The target is a winged helix-turn-helix transcriptional regulator from Streptomyces.

Target sequence: MCLCACVAGLFGEDLLQREYRGDRAVLAYVAVHPGATQRNVARAIGISERVAARSLDRLVDDDLLAVASDGATPAALRSYRLAS

Starting nanobody, numbered sequentially along the chain: EVQLVESGGGLVQPGGSLTLSCAASGFTFDVLYDAWYRQAPGKKRELVAGIGENGSITYDDSVKGRFTISRDNAKNSVYLQMNSLRAEDTAVYYCARLVIRRDGRFLLVWGQGTLVTVSS

A model of the two together, with the target as the first chain:
């Protein structure tokens, strides 16, 4: 939702569409590869681990993915599956 | 709204076969992924088989060679052919569908499940 009148309105919609396009690839990969790690995703999609981490966090926040690894697992080795 | 309805579950003897069906209804969006999951009593829901938008297929190792996932886009349906059934295949089977809506948001839909019991 737009929080700044003119900038967030136009820029926000483009940013949202761009995020969903990137998130689409990440989500599709994890769906086919349950237990994929952040590193696996980054390498498979061809994005940085930082970009992969942000995408995975959004998808978990949206209840599309769930973390499958223990909470002590380093971020790069944290694994994911579809939420159930 | 997308709805998934499973059918075809039942009681079968070890070594038998069943075909599960998952009929999708409601508004049709781009389908990114279809899958069958199963959940045995006291266990987590686990992936059995999945099929991606480009037709790529994944099977859990425990069902490879015995189960076959397929999709019929004309009937908006997904199937799981289960052969050489074993007692350990006893579970509630769920179909799942991942779609992308016109507004670009993702939607993950689950069916209510169909019980498969493999017992002599």
């Amino acid at each position: 939702m737009c929080l700044c009148a003119c900038v967030a309105g136009l820029f926000g919609e483009d940013l949202l569409q761009r995020e969903y396009r990137g998130d689409r690839a990440v989500l599709a990969y994890v769906a086919v590869h349950p237990g994929a790690t952040q590193r696996n995703v980054a390498r498979a999609i061809g994005i940085s681990e930082r970009v992969a981490a942000r995408s995975l966090d959004r998808l978990v926040d949206d209840d599309l993915l769930a973390v499958a690894s223990d909470g002590a697992t380093p971020a790069a080795l944290r694994s994911y599956r579809l939420a159930s | 709204e997308v709805q998934l309805v499973e059918s075809g579950g039942g009681l079968v003897q070890p070594g038998g076969s069943l075909t599960l069906s998952c009929a999708a209804s409601g508004f049709t969006f781009d389908v990114l992924y279809d899958a069958w999951y199963r959940q045995a009593p006291g266990k987590k829901r686990e992936l059995v088989a999945g099929i991606g938008e480009n037709g790529s297929i994944t099977y859990d190792d425990s069902v490879k060679g015995r189960f076959t996932i397929s999709r019929d886009n004309a009937k908006n349906s997904v199937y799981l052919q289960m052969n050489s059934l074993r007692a350990e295949d006893t579970a509630v089977y769920y179909c799942a569908r991942l779609v992308i809506r016109r507004d670009g948001r993702f939607l993950l839909v689950w069916g209510q499940g169909t019980l498969v019991t493999v017992s002599s």

All structures and effects on binding here are a prediction model's plausible guesses, not measurements.

The starting nanobody is the first parent sequence, and its CDR3 residue F106 rests against target D23, R24, L27, L59 and L64. Would F106Y help or hurt the interaction? Hurt, according to the prediction. Tyrosine loses target D23 and L59, and new framework contacts do not compensate. Its hydroxyl probably fits poorly in this leucine-rich pocket.

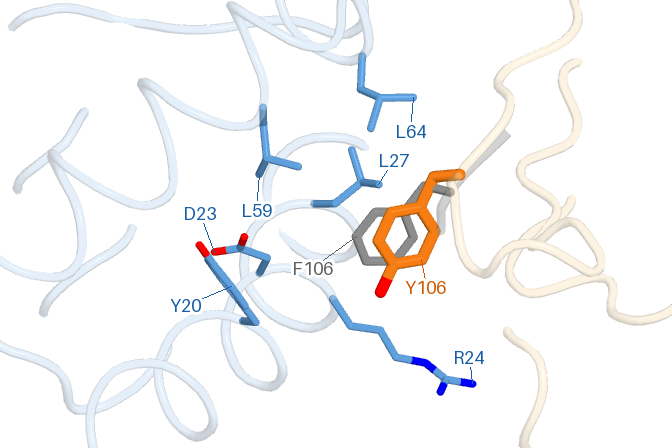
F106Y is shown with the old side chain gray, the new one orange, and target residues including D23, L27 and L59 blue. Each close-up shows one of several predicted models, with close polar atoms joined by dashes; the text counts only contacts that most of the models share.

In CDR1, binder L32 lies against target R24. Does L32I reduce binding? Yes, predicted binding falls. Isoleucine touches target A28 instead, suggesting that branching closer to the backbone steers it away from the arginine.

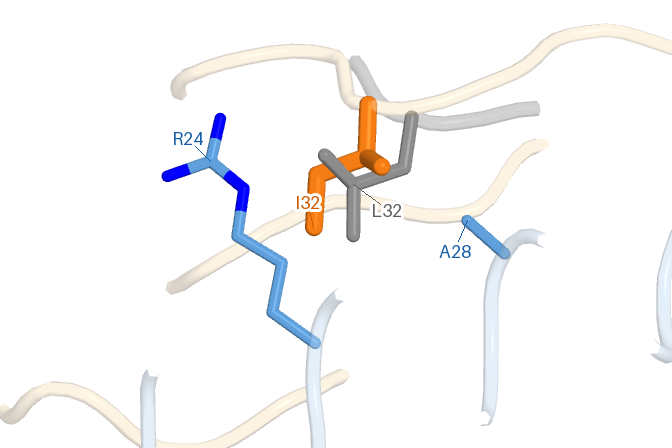
L32I appears beside target R24 and A28.

Binder E53, in CDR2, forms a salt bridge with target R24. Suppose E53W were present: would the nanobody become a poorer binder? Yes, a far poorer one in the model, with no dependable placement on the target. Losing the charge and adding bulk may both contribute.

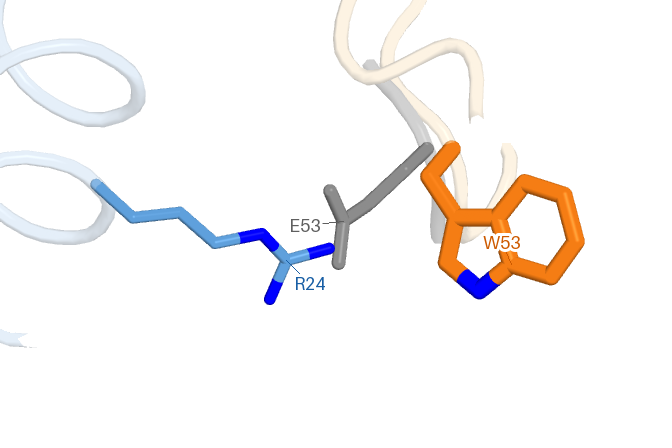
E53W is overlaid on the parent sequence's pose, near target R24.

Would F106M, replacing the CDR3 ring that meets target D23, R24 and the leucine pocket, help or hurt? It is predicted to hurt. Methionine keeps most of those contacts but misses target L59. A flexible chain likely fills the space less well than a flat ring.

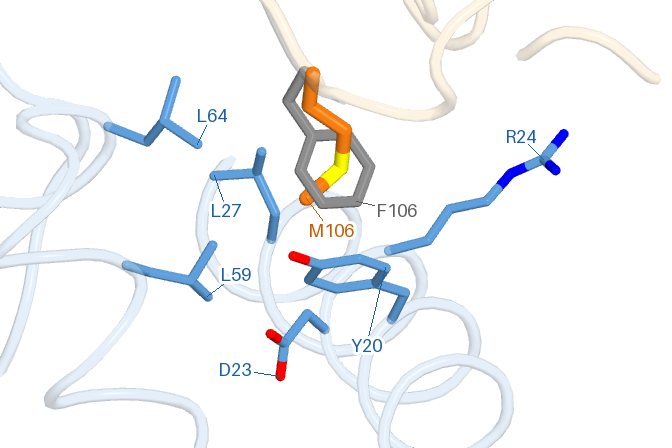
F106M is drawn among target Y20, D23, R24, L27, L59 and L64.

Does E53T, at the CDR2 glutamate paired with target R24, reduce binding? Yes, modelled binding drops sharply, and the complex becomes uncertain. Threonine is short and neutral, so the missing salt bridge seems damaging even without added bulk.

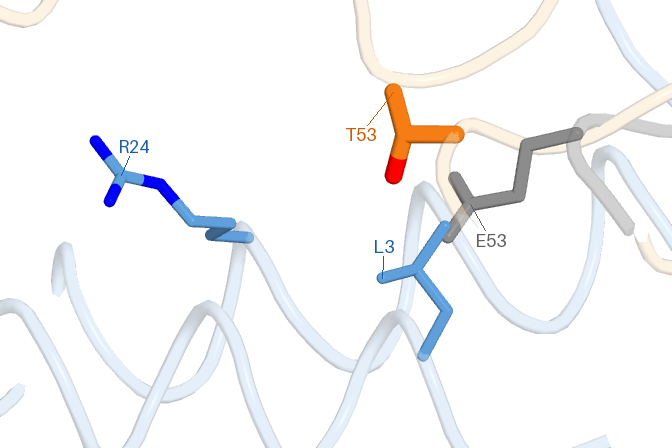
E53T is shown with target L3 and R24.

Suppose F106L put a leucine in CDR3 where the ring meets target L27, L59 and L64. Would this be a poorer binder? Yes, it is predicted to be much poorer, and no reliable binding arrangement emerges. Hydrophobicity alone apparently cannot replace phenylalanine's reach and shape.

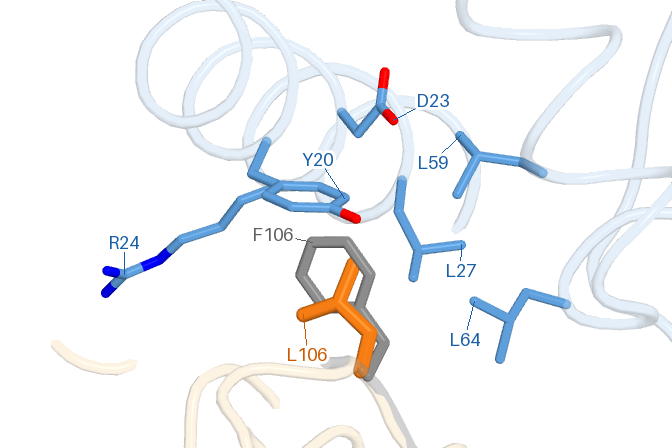
F106L appears with target residues including L27, L59 and L64.

Would F106W, a larger aromatic in that same pocket, help or hurt? Hurt badly, the model suggests, and it cannot place the nanobody with confidence. The double ring is probably too big for a site that suits phenylalanine.

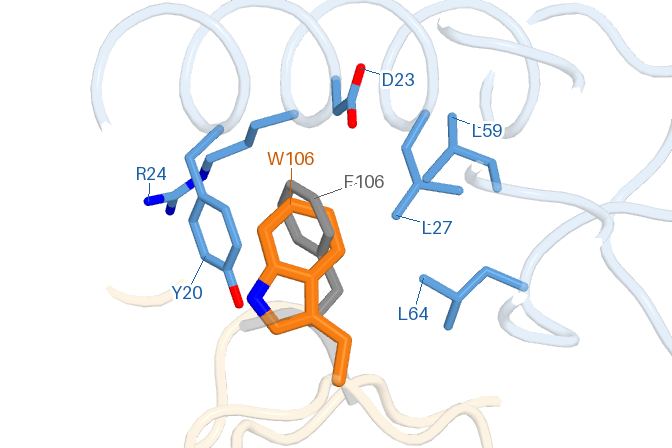
F106W is drawn with target Y20, D23, R24, L27, L59 and L64.

Binder L98, also in CDR3, presses on target L27. Does L98F reduce binding? Yes, the expected loss is large. There is no trustworthy pose to inspect, but a rigid ring may crowd a space that leucine fits.

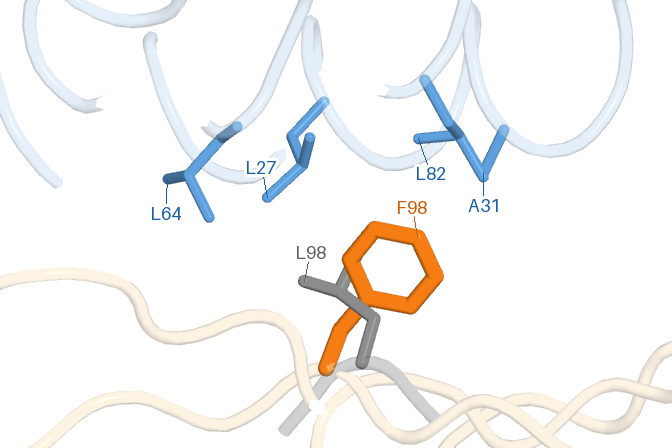
L98F is shown near target L27, A31, L64 and L82.

Binder L108 in CDR3 only grazes target L64 and A83. With L108V, would the nanobody bind more poorly? Yes, far more poorly, by prediction. Valine contacts target L82, and the hydrogen bond to the backbone of target A31 passes from binder Y33 to Y37. The shorter side chain may shift the interface, though the contacts do not explain so large a loss.

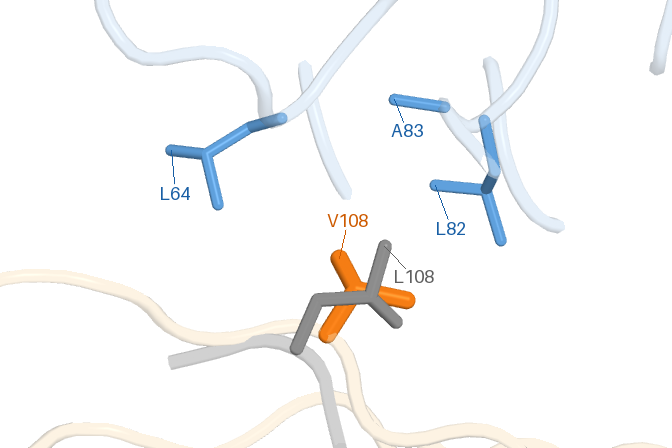
L108V appears beside target L64, L82 and A83.

Would L98H, at the CDR3 leucine touching target L27, help or hurt? The model says it hurts greatly, leaving the bound position unresolved. Histidine brings both a ring and polarity to a spot that seems to prefer an aliphatic side chain.

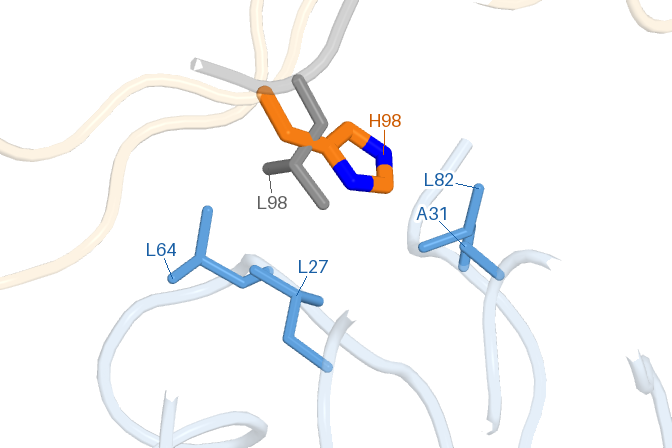
L98H is drawn with target L27, A31, L64 and L82.

Does E53Q, which turns the CDR2 acid facing target R24 into an amide, reduce binding? Yes, computed binding weakens. Glutamine still hydrogen-bonds to that arginine and costs less than threonine or tryptophan. Its length and polarity likely preserve part of the interaction, while the full benefit needs the charge.

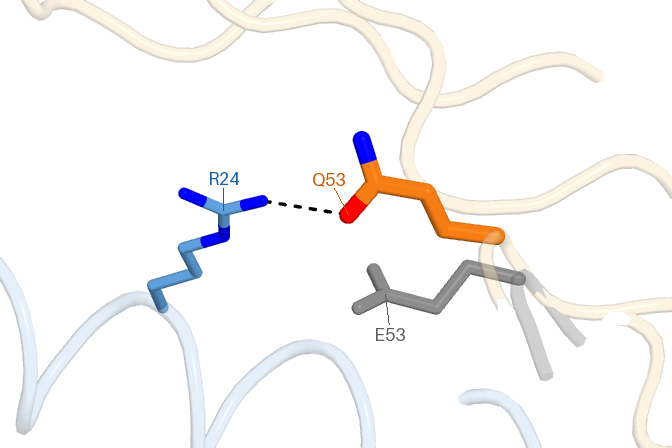
E53Q is shown next to target R24.

Binder Y33 in CDR1 contacts target A31, V32 and L82 and hydrogen-bonds to the A31 backbone. Suppose Y33F were present: would this be a poorer binder? No, a better one is predicted, and Y33F joins the parent sequence. The hydrogen bond goes but the packing stays, while binder D30 gains a salt bridge to target R24 and binder R45 meets target S84. Without the hydroxyl, the ring may settle more comfortably on this nonpolar patch.

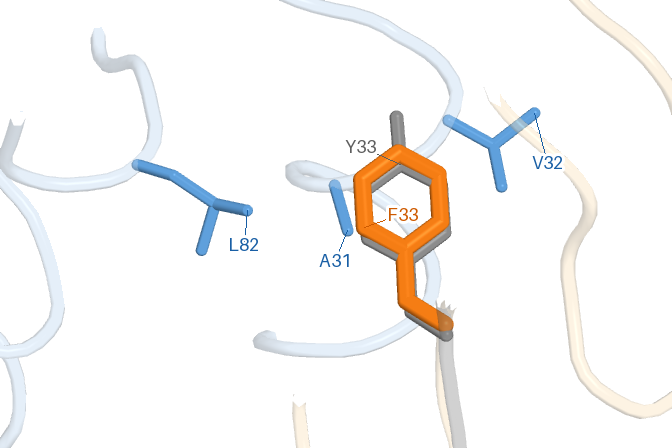
Y33F appears against target A31, V32 and L82.

Binder S56 in CDR2 just brushes target V32. Would S56A help or hurt? Help, in the prediction, so the parent sequence now carries Y33F and S56A. Alanine packs against the valine, which plausibly prefers a methyl to a hydroxyl. Binder R45 and G104 gain backbone hydrogen bonds to target S84 and Y20, respectively, and binder T58 trades its hydrogen bond to target V32 for contact with target P34.

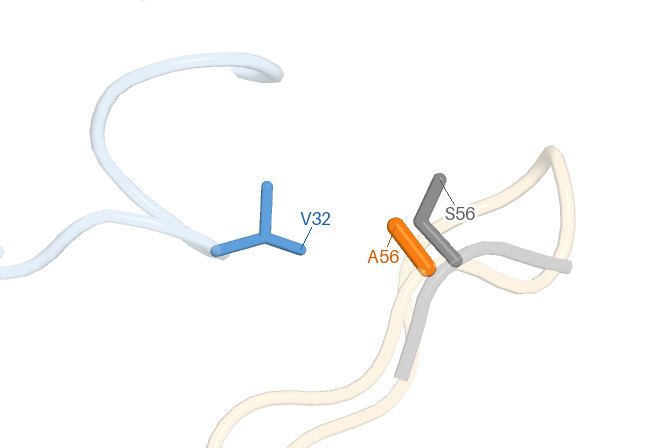
S56A is drawn beside target V32.

Binder R102 in CDR3 has no lasting contact with the target. Does R102P reduce binding? No, predicted binding holds. Proline also makes no steady contact, which may explain the tolerance, although contacts elsewhere with target Y20 and P34 lapse. The parent sequence stays as it is.

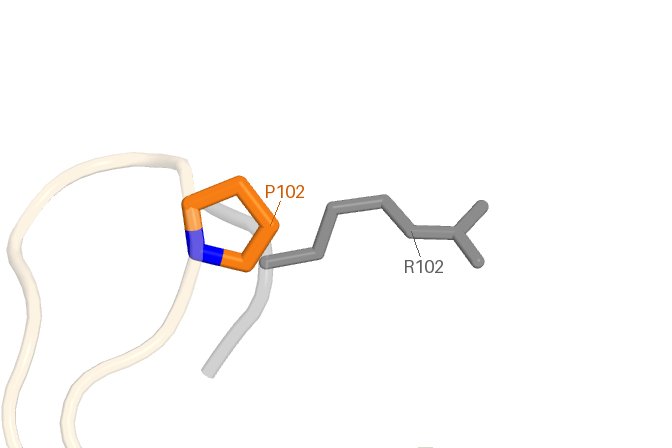
R102P is shown with no target residue near enough to draw.

Suppose A56M lengthened the CDR2 side chain resting on target V32. Would the nanobody become a poorer binder? Yes, the model expects so. Methionine reaches target H33 as well, but binder T58 loses target P34. The extra bulk may nudge the neighbouring surface away.

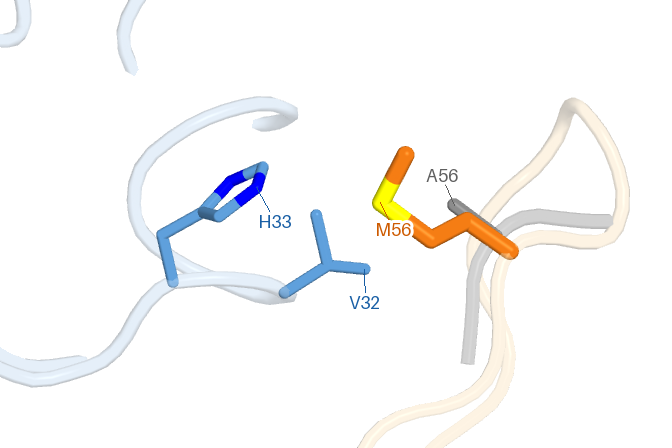
A56M appears with target V32 and H33.

In the current parent sequence, binder F106 touches target Y20 along with its earlier partners. Would F106Y help or hurt in this setting? It is again predicted to hurt. Tyrosine gains a hydrogen bond to the backbone of target R24 but loses target Y20, D23 and L59. The bond apparently does not repay the lost packing.

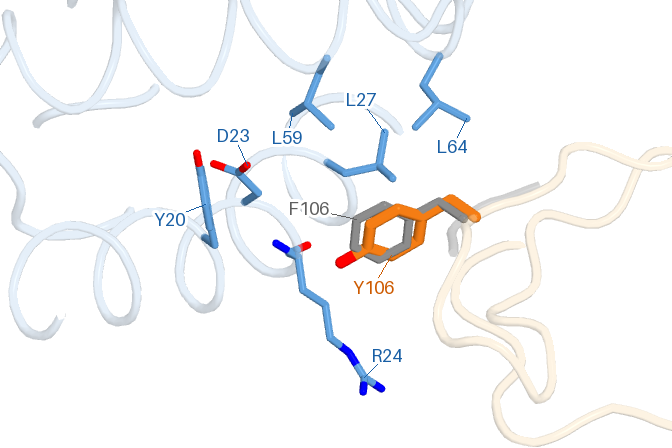
F106Y is drawn among target Y20, D23, R24, L27, L59 and L64.

Binder G52 in CDR2 makes only glancing contact with target V32. Does G52Y reduce binding? Yes, severely in the model, which finds no convincing complex. There is probably no room for a large ring where glycine sits.

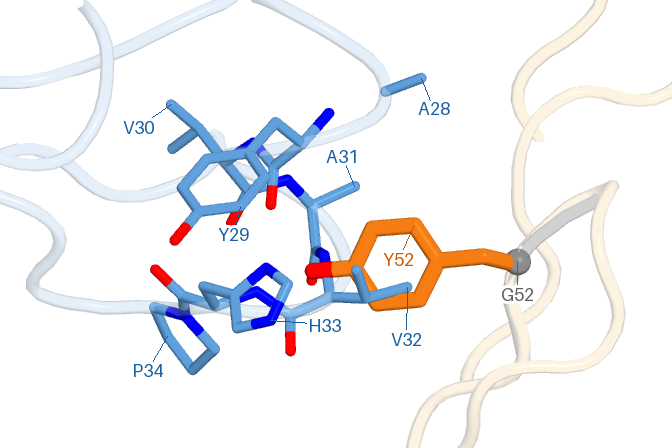
G52Y is overlaid on the parent sequence's pose, beside target A28 through P34.

Binder F33 in CDR1 covers target A31, V32 and L82. Would F33M make a poorer binder? Yes, a far poorer one is expected. Methionine loses target L82, and the links from binder D30 to target R24 and binder R45 to target S84 disappear. New contacts from binder Y37 do not make up for this, suggesting that the ring helps seat the whole interface.

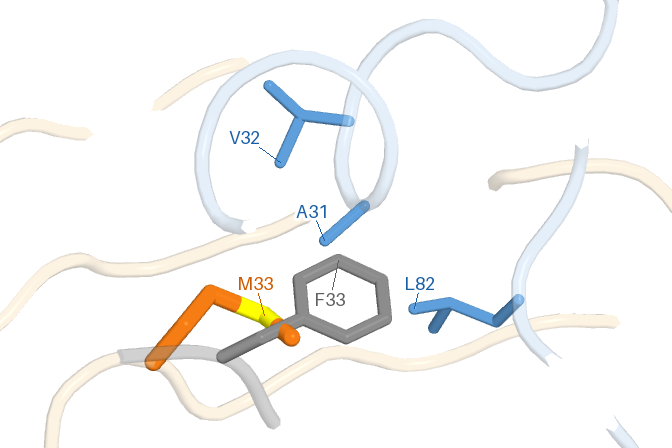
F33M is shown against target A31, V32 and L82.

Binder T58 in CDR2 leans on target V32 and P34. Would T58V help or hurt? Neither, really, as predicted, and the edit is not kept. The similarly shaped valine retains both contacts, so the hydroxyl seems dispensable, although CDR3 loses touch with target Y20.

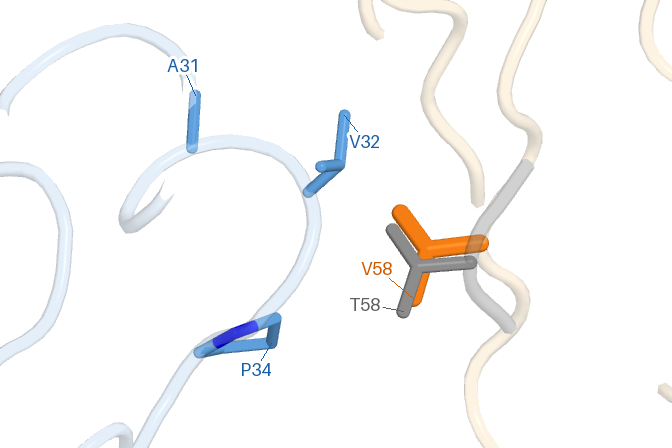
T58V appears near target A31, V32 and P34.

The best design carries Y33F and S56A, has a confidently modelled interface, and is predicted to bind far better than the starting nanobody.

Its sequence: EVQLVESGGGLVQPGGSLTLSCAASGFTFDVLFDAWYRQAPGKKRELVAGIGENGAITYDDSVKGRFTISRDNAKNSVYLQMNSLRAEDTAVYYCARLVIRRDGRFLLVWGQGTLVTVSS

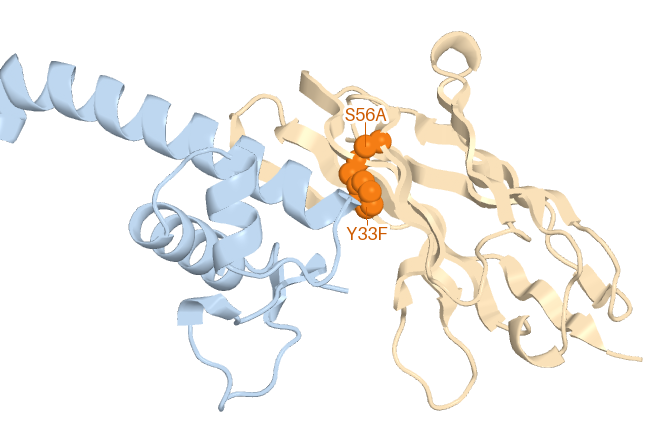
The final complex shows the target in pale blue and the binder in pale orange, with the Y33F and S56A side chains as orange spheres.

Against this target, the predictions favor closely fitted nonpolar side chains together with negative charge near target R24. Binder position 106 does best with phenylalanine in the pocket of target L27, L59 and L64, and position 33 with phenylalanine over target A31, V32 and L82. Binder E53 supplies the charge, joined by D30 in the best design. Leucine is preferred to the alternatives tried at binder 32, 98 and 108, and the small binder residues G52 and A56 suit the approach to target V32. Binder 58 tolerates valine and 102 tolerates proline, without gain.

The predictions argue against neutralizing binder E53, resizing either phenylalanine or giving it a hydroxyl, putting rings at binder 98, and adding bulk at binder 52 or 56. They also caution against assuming that a lightly touching residue is free to change, or that an extra hydrogen bond outweighs a good fit.